# Reading a nanobody interface, change by change

The target is a RecQ-1-like helix-turn-helix domain-containing protein from Bacteroidota.

Target sequence: MKSIVNKSGQKVNIITNIDRKLPLEDIAKSQGKEIGELIKEIENIVASGTKINIDYHLNNILDEDTQQEIYDYFLEDAESDDISAAYDEFDGDFSEEELRLMKIKFMSEMAN

Starting nanobody, numbered sequentially along the chain: EVQLVESGGGLVQAGGSLRLSCVASGITIDKRPMAWYRQPPGNERDWVATITKKLPLYADSVKGRFTVSRDNAKNTLYLQMNSLEPEDTATYYCWDGTRNIWGQGTLVTVSS

Folding the sequences together gives this model.
Amino acid sequence: MKSIVNKSGQKVNIITNIDRKLPLEDIAKSQGKEIGELIKEIENIVASGTKINIDYHLNNILDEDTQQEIYDYFLEDAESDDISAAYDEFDGDFSEEELRLMKIKFMSEMAN
Amino acid sequence: EVQLVESGGGLVQAGGSLRLSCVASGITIDKRPMAWYRQPPGNERDWVATITKKLPLYADSVKGRFTVSRDNAKNTLYLQMNSLEPEDTATYYCWDGTRNIWGQGTLVTVSS
């Protein structure tokens, strides 16, 4: 018998697996999602006020100086949270996915 | 001593608007991350909105309906709440992220 998984159950599963530091690629696969879809769901979870730590993933894809540069943009210079505005600010040097991951980190720290 | 004092809560009909104020004393709010949280009756405290130096951030549930702002001359943080729904019923709290200081809260009741 197939279980019906509601959105609350998916949210809890995502949070639990991130707390266990499972690769985001594996979490996405386990839910039948592309990684971009998972990242948007993580953004939604943080936007609801849940703190999520994705540093383990970020540290594998962006060096510390780059992370600080993007973080400082959100903290000091950004006037909107729109990813396309961030993308244009950096002249396309970072993908929208990388910028969204950094936005997730920034929001998670600001939404204590 | 740092104090945050919220005001502007009350009873309002669904579809209506309210503006909450948070007057800060003992600190200058003009460059600090400040936030609004809310606690619905019998539930946990939820993040609503944060404003950093220039960037407002919103929970998905209020995006497009609520606006966070500040008036540096009055040392006051605002939350403009439009298109209110019964689910917005909560005690609303102002938060200073730097010192982790909370206000006393102001009750908003949205009737259907």
């Amino acid at each position: 018998m197939k279980s019906i998984v509601n959105k609350s159950g998916q949210k809890v599963n995502i949070i639990t697996n991130i707390d266990r530091k499972l690769p985001l690629e594996d979490i996405a696969k386990s839910q039948g999602k592309e990684i971009g879809e998972l990242i948007k769901e993580i953004e939604n979870i943080v936007a609801s006020g849940t703190k999520i730590n994705i540093d383990y993933h970020l540290n594998n894809i962006l060096d510390e100086d780059t992370q600080q540069e993007i973080y400082d943009y959100f903290l000091e210079d950004a006037e909107s949270d729109d990813i396309s505005a961030a993308y244009d600010e950096f002249d396309g040097d970072f993908s929208e996915e990388e910028l969204r991951l950094m936005k997730i980190k920034f929001m998670s720290e600001m939404a204590n | 001593e740092v104090q945050l004092v919220e005001s502007g809560g009350g009873l309002v009909q669904a579809g209506g608007s309210l503006r909450l104020s948070c007057v800060a004393s003992g600190i200058t709010i003009d460059k600090r991350p400040m936030a609004w949280y809310r606690q619905p009756p019998g539930n946990e405290r939820d993040w609503v909105a944060t404003i950093t130096k220039k960037l407002p951030l919103y929970a998905d549930s209020v995006k497009g309906r609520f606006t966070v702002s500040r008036d540096n001359a009055k040392n006051t943080l605002y939350l403009q709440m439009n298109s209110l729904e019964p689910e917005d019923t909560a005690t609303y709290y102002c938060w200073d992220g730097t010192r982790n200081i909370w206000g006393q809260g102001t009750l908003v009741t949205v009737s259907s």

The structures here are modeled, so every effect on binding is a prediction rather than a measurement.

## 1. K54M

The nanobody's Lys54, in CDR2, lies against the target's Asp77 and Glu79. Can methionine, long but uncharged, take its place?

Result: By the model, this design is less likely to bind than the starting nanobody, which remains the current lead. No reliable complex emerges. Methionine probably suits these acidic neighbors less well than a positive side chain does.

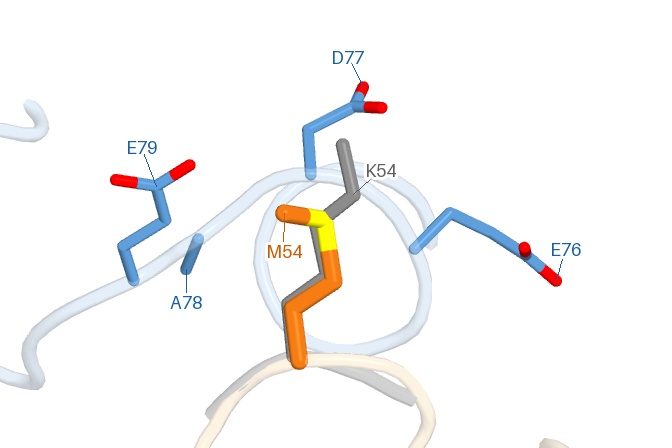
K54M near the target's Glu76, Asp77, Ala78 and Glu79, with the old side chain gray, the new one orange and target residues blue. Each close-up shows one of several predicted models, with close polar atoms joined by dashes; the text counts only contacts that most of the models share.

## 2. P56E and L57N

In CDR2, Pro56 grazes the target's Glu79, while Leu57 rests on its Asp81 and Phe106. What happens when both become polar?

Result: Predicted binding is less likely than for the current lead, and the nanobody's placement is uncertain. Glutamate could repel Glu79, and asparagine offers an aromatic ring little nonpolar surface, but their effects cannot be separated.

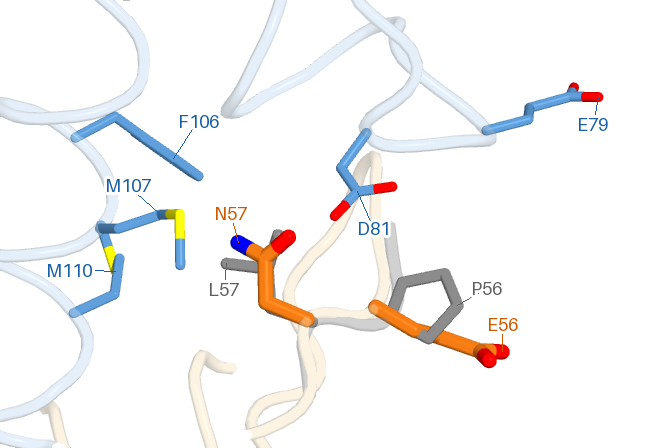
P56E and L57N laid onto the earlier pose, near the target's Glu79, Asp81 and Phe106.

## 3. K53Y and L55N

CDR2's Lys53 forms a salt bridge with the target's Glu76. Its Leu55 contacts the target's Phe74 and the loop from Ala78 to Asp81. How do tyrosine and asparagine fare?

Result: The model finds this design less likely to bind and cannot position it convincingly. Losing the charge pair, the leucine's packing, or both may be responsible.

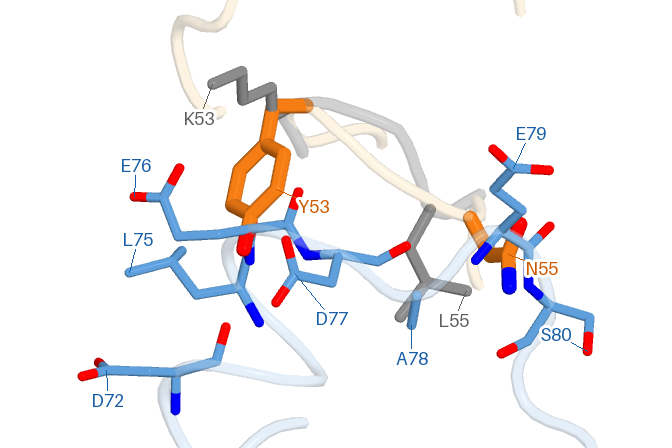
K53Y and L55N laid onto the earlier pose, beside the target's stretch from Leu75 to Ser80.

## 4. T52S, L57I and N100K

Thr52 and Leu57 of CDR2 both meet the target's Phe106, and Leu57 also reaches Asp81. Asn100 of CDR3 brushes the target's final residue, Asn112. What do two conservative changes and an added charge do?

Result: The design is less likely to bind, by the model, and has no dependable pose. Serine drops a methyl group and isoleucine moves a branch, possibly loosening the fit around Phe106. The lysine's part is unknown.

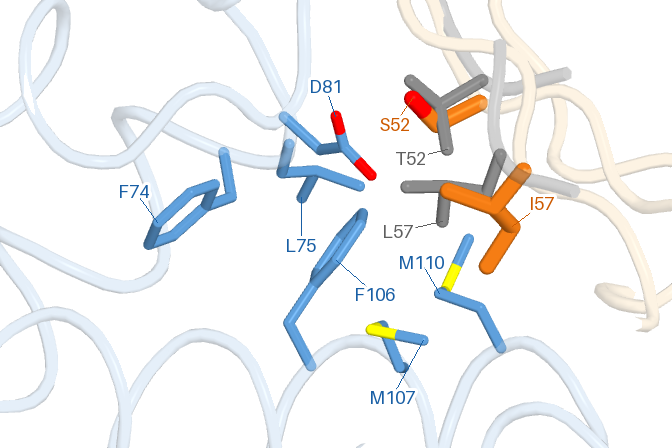
T52S and L57I near the target's Leu75, Asp81 and Phe106.

## 5. T28D, P56G and G97F

Thr28 in CDR1 and Gly97 in CDR3 have no lasting contact with the target, and Pro56 only skims its Glu79. What follows from adding an acid, a flexible residue and an aromatic ring?

Result: This design is more likely to bind, by the model, and becomes the current lead with all three changes. Phe97 settles against the target's Met110, while Asp28 and Gly56 make no persistent contact. In the framework, Trp47 leaves the target's Ala47 and Met107 and gains Asn112, and Tyr37 loses its hydrogen bond to the Ala111 backbone. Aromatic rings pair well with methionine, so Phe97 is a plausible contributor, though it is not tested alone.

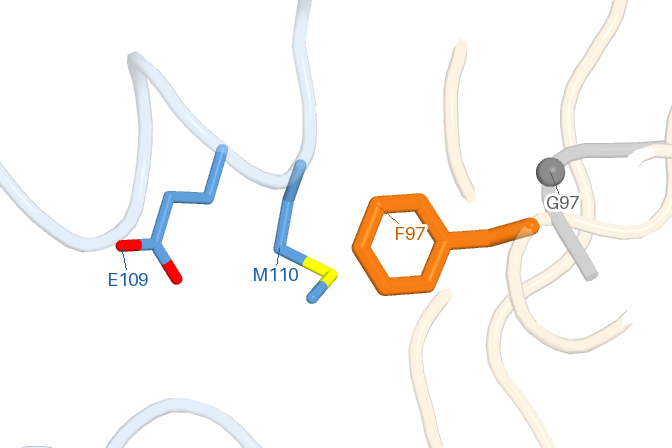
G97F beside the target's Glu109 and Met110.

## 6. P33K, T52L and L55E

In the new lead, CDR1's Pro33 touches the target's Met110, Thr52 touches its Leu75 and Phe106, and Leu55 its Ala78 and Ser80. How does this surface respond to two charges and a larger side chain?

Result: Binding becomes much less likely in the model, which finds no trustworthy arrangement. Lysine brings charge to a nonpolar contact, leucine may crowd position 52, and glutamate faces an already acidic loop. Any of these could matter.

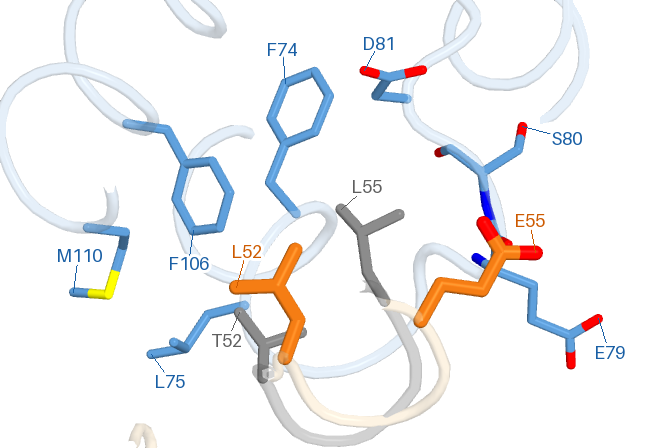
T52L and L55E laid onto the earlier pose, near the target's Leu75, Glu79, Ser80 and Phe106.

## 7. P33V, K54N and F97N

The nanobody's Pro33 and Phe97 both contact the target's Met110, and Lys54 lies along Asp77 and Glu79. Can valine and two asparagines do those jobs?

Result: The model rates this design less likely to bind than the current lead. Val33 keeps the Met110 contact, but Asn97 does not. Asn54 hydrogen-bonds to the target's Glu76 backbone. Elsewhere, the nanobody's Asp60 gains a backbone hydrogen bond with the target's Ala47 and Lys63 a salt bridge with Asp81, while Trp47 loses Asn112 and Lys53 loses its backbone bond to Leu75. The new polar contacts apparently fail to offset the losses.

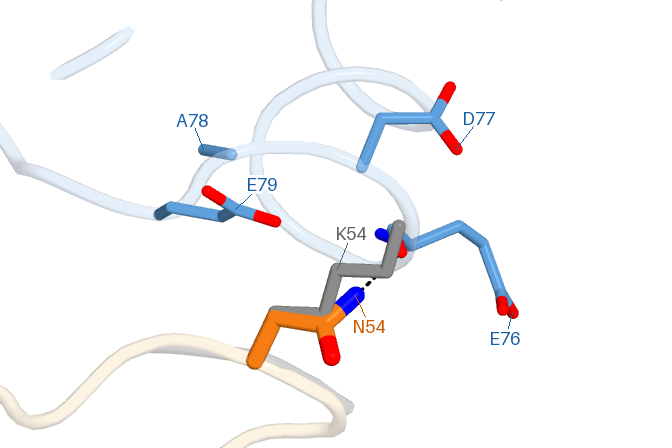
K54N alongside the target's Glu76, Asp77, Ala78 and Glu79.

## 8. K54L

Lys54 still sits against the target's Asp77 and Glu79. What does a branched hydrocarbon do here on its own?

Result: The design is far less likely to bind, by the model, and its pose is unresolved. Together with K54M, this suggests that the acidic patch disfavors nonpolar replacements for lysine.

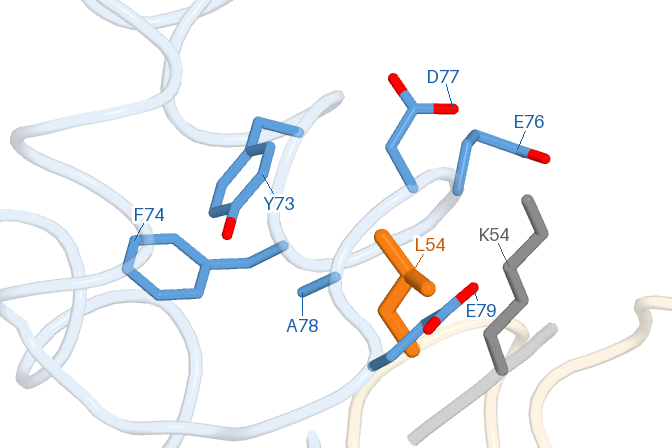
K54L laid onto the earlier pose, near the target's Glu76, Asp77 and Glu79.

## 9. L55T

The nanobody's Leu55 leans on Ala78 and Ser80 in the target's loop. Is the smaller, more polar threonine a match for them?

Result: This single change makes predicted binding much less likely, leaving no credible complex. Leucine's reach and nonpolar shape seem to matter, even beside a loop rich in polar residues.

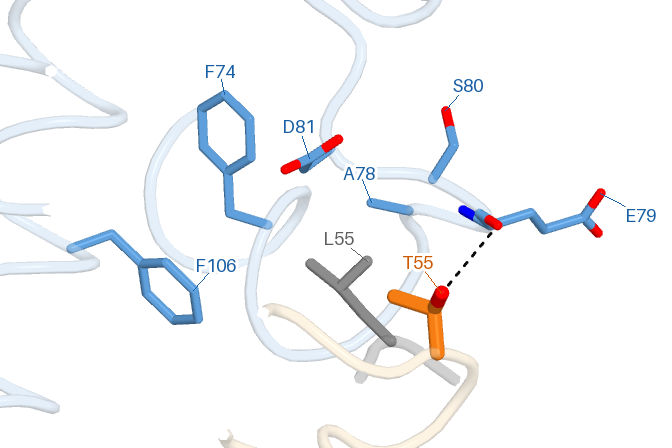
L55T near the target's Phe74, Ala78 and Ser80.

## 10. P33L, L57R and F97L

Pro33 and Phe97 share the target's Met110, while Leu57 meets its Phe106. What if the first two become leucine and the third arginine?

Result: By the model, the design is much less likely to bind, and where it would sit is unclear. Arginine might be expected to suit the nearby Asp81, but it also puts charge beside Phe106. The reshaped contacts with Met110 could equally be responsible.

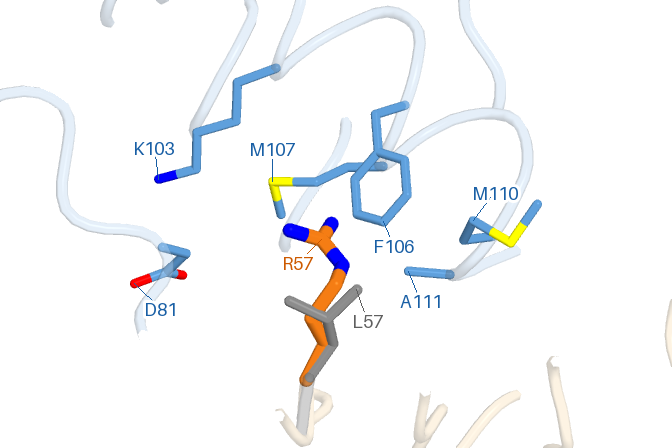
L57R laid onto the earlier pose, near the target's Asp81, Lys103 and Phe106.

## 11. T50L and L55N

CDR2's Thr50 hydrogen-bonds to the backbone of the target's Met110, and Leu55 contacts Ala78 and Ser80. What comes of making the polar residue nonpolar, and the reverse?

Result: The pair is far less likely to bind, according to the model, which gives no firm placement. Leucine lacks threonine's hydrogen-bonding hydroxyl, but replacing Leu55 can be costly by itself, so the role of position 50 stays open.

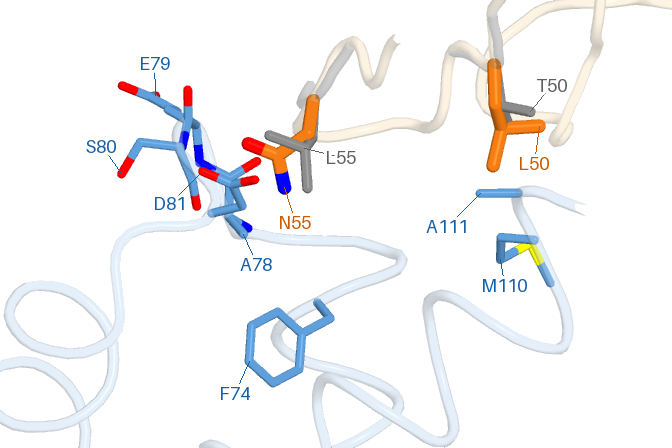
T50L and L55N laid onto the earlier pose, near the target's Ala78, Ser80 and Met110.

## 12. T52V and L55A

Thr52 touches the target's Leu75 and Phe106, and Leu55 its Ala78 and Ser80. How do two small nonpolar replacements behave?

Result: Modeled binding is much less likely, with no convincing pose. Valine keeps threonine's shape without its hydroxyl, while alanine removes most of leucine's side chain. Nonpolar character alone does not appear sufficient for this pair.

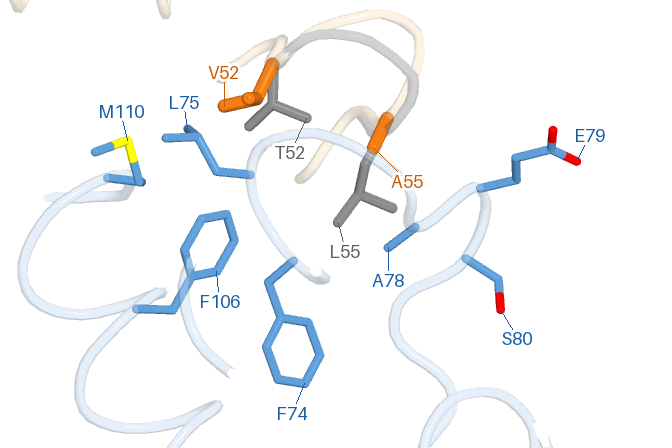
T52V and L55A laid onto the earlier pose, near the target's Leu75, Ala78, Ser80 and Phe106.

## 13. T52I, K54R and L55R

Thr52 meets the target's Leu75 and Phe106, while Lys54 and Leu55 cover its stretch from Asp77 to Ser80. What do an isoleucine and two arginines bring to this acidic region?

Result: The model judges the design far less likely to bind and settles on no arrangement. Extra positive charge evidently does not guarantee a fit. Bulk at 52 or 55 may interfere, and the conservative K54R cannot be judged separately.

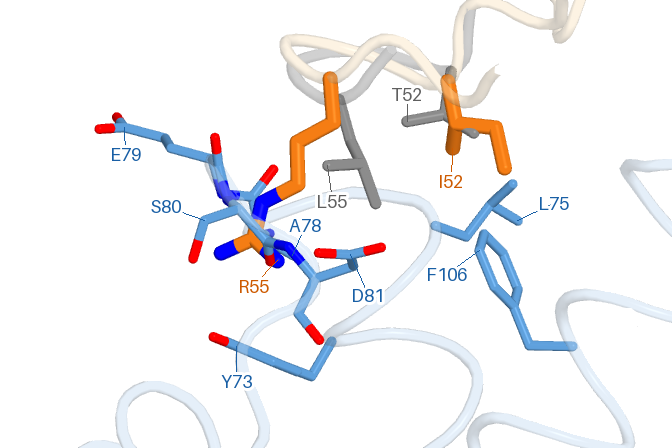
T52I and L55R laid onto the earlier pose, near the target's Leu75, Glu79, Ser80 and Phe106.

## 14. L57V

The nanobody's Leu57 rests against the target's Phe106. What difference does one carbon fewer make?

Result: The shortened design is much less likely to bind, by the model, and cannot be placed reliably. Valine is shorter and branches nearer the backbone. Since the design carrying isoleucine also fell behind, leucine's particular shape may be what suits Phe106.

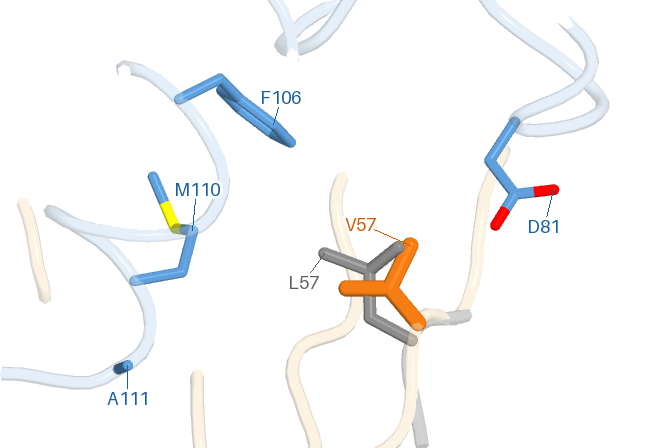
L57V near the target's Asp81, Phe106 and Met110.

## 15. K53Q and L55V

Lys53 lies against the target's Glu76 and shares a backbone hydrogen bond with Leu75. Leu55 touches Ala78 and Ser80. Can glutamine and valine stand in?

Result: Binding is predicted to be far less likely, and the complex is poorly defined. Glutamine could keep a backbone bond but gives up the charge beside Glu76. Valine resembles the threonine already tried at 55, and might account for the drop alone.

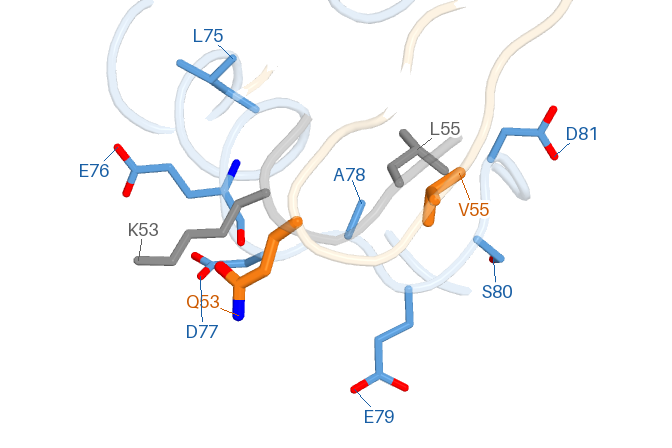
K53Q and L55V beside the target's stretch from Leu75 to Asp81.

## 16. T52M, L57Y and A59Y

Thr52 contacts the target's Leu75 and Phe106, Leu57 also contacts Phe106, and CDR2's Ala59 has no regular partner. What happens when all three grow?

Result: This design is less likely to bind, by the model, and the nanobody shifts position. Met52 now meets the target's Met107, Tyr57 meets Asp81, Lys103 and Met107, and Tyr59 just reaches Asn44. The framework moves toward the target's Ala47 and Ser48, Trp47 leaves Ala111 and Asn112, and Thr50 loses its bond to Met110. The added bulk seems to trade the grip on Phe106 and the C-terminus for less favorable contacts.

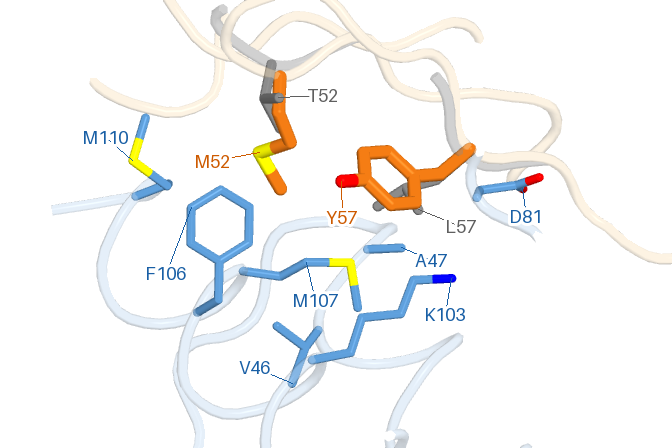
T52M and L57Y, with the old binder laid onto the new pose, near the target's Asp81, Lys103, Phe106 and Met107.

## 17. N100K

In the current lead, CDR3's Asn100 makes no sustained contact with the target. What does lysine do here by itself?

Result: The model finds this design far more likely to bind, and it becomes the current lead. Lys100 has no lasting target contact either, and Thr52 loses its contact with Phe106, so the contacts do not explain the gain. Longer-range attraction to the acidic target or an effect on CDR3's shape is possible. Design 4 also carried this change, so its setback may have come from its CDR2 changes, although the starting point differed.

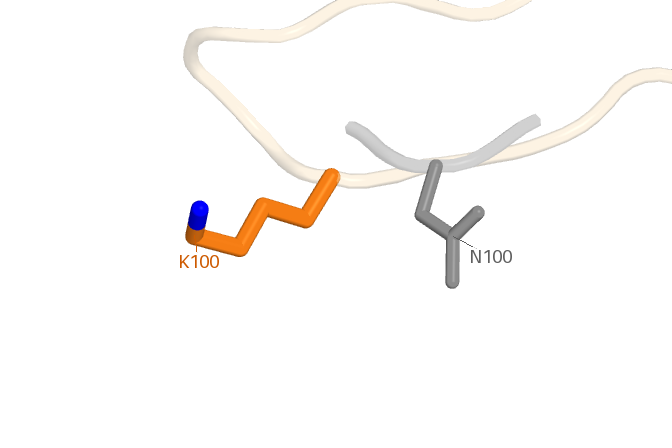
N100K, with no target residue close enough to be drawn.

## 18. P33F, K53Y and L55T

Pro33 now touches the target's Leu75 and Met110. Lys53 still engages Leu75 and Glu76, and Leu55 meets Ala78 and Ser80. How do two aromatic rings and a threonine fare?

Result: Against the current lead, the design is much less likely to bind in the model, and its position is uncertain. L55T was costly alone earlier, so this says little about either ring.

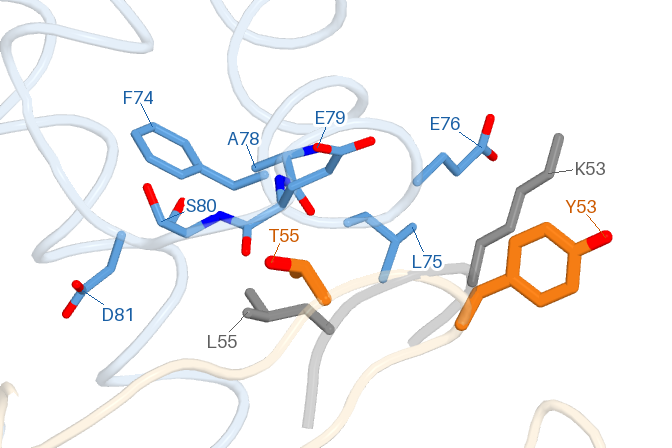
K53Y and L55T near the target's Leu75, Glu76, Ala78 and Ser80.

## 19. G56P and R99S

Neither Gly56 in CDR2 nor Arg99 in CDR3 keeps contact with the target. What follows from restoring the original proline and removing a positive charge?

Result: By the model, this design is more likely to bind, and both changes are kept. Neither new residue holds a target contact. Thr52 regains the target's Phe106 and loses a hydrogen bond to the Leu75 backbone. Proline may stiffen CDR2, but its effect cannot be separated from serine's. A gain despite losing arginine also cautions against explaining N100K by net charge alone.

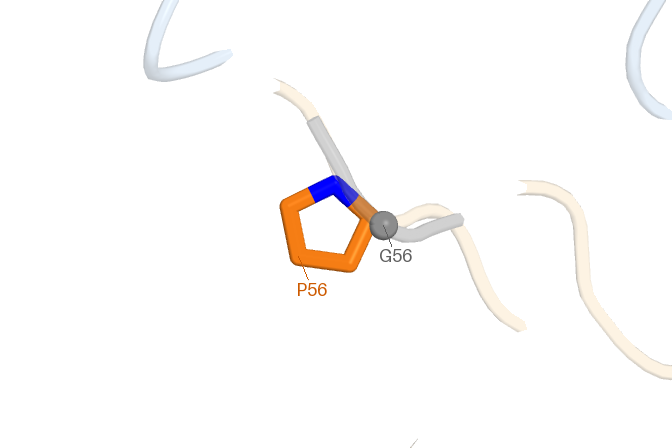
G56P, with no target residue close enough to be drawn.

## What the predictions favor

Design 19 is the best overall, differing from the start by T28D, G97F, R99S and N100K. By the model, it is far more likely to bind than the starting nanobody, and its interface is predicted with confidence.

Final sequence: EVQLVESGGGLVQAGGSLRLSCVASGIDIDKRPMAWYRQPPGNERDWVATITKKLPLYADSVKGRFTVSRDNAKNTLYLQMNSLEPEDTATYYCWDFTSKIWGQGTLVTVSS

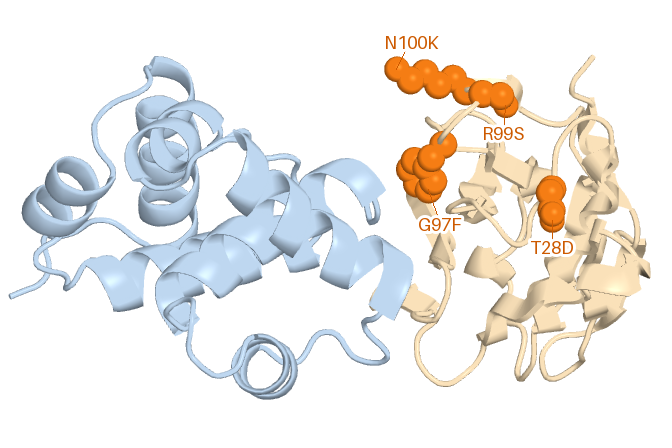
The final complex, with the target pale blue, the nanobody pale orange and side chains that differ from the start as orange spheres.

The predictions favor close nonpolar packing on the target's helical Leu75, Phe106, Met107 and Met110. The nanobody supplies it with compact Pro33 and Thr52, leucine at 57 and an aromatic ring at 97. Thr50 hydrogen-bonds to the Met110 backbone, while the framework's Tyr37 and Trp47 hold the target's C-terminus.

Along the target's acidic stretch, the favored pattern is lysine at 53 and 54, facing Glu76, Asp77 and Glu79, followed by leucine at 55 against Ala78 and Ser80. Lysine at 100 is also favored, without a steady contact to explain it.

Single changes give the clearest warnings: avoid nonpolar replacements for Lys54, threonine at 55 and valine at 57. Designs changing positions 33, 50, 52 or 53 also fall behind, though always alongside other changes. The predictions favor preserving CDR2's contact residues and exploring CDR3, which is altered in every design that takes the lead.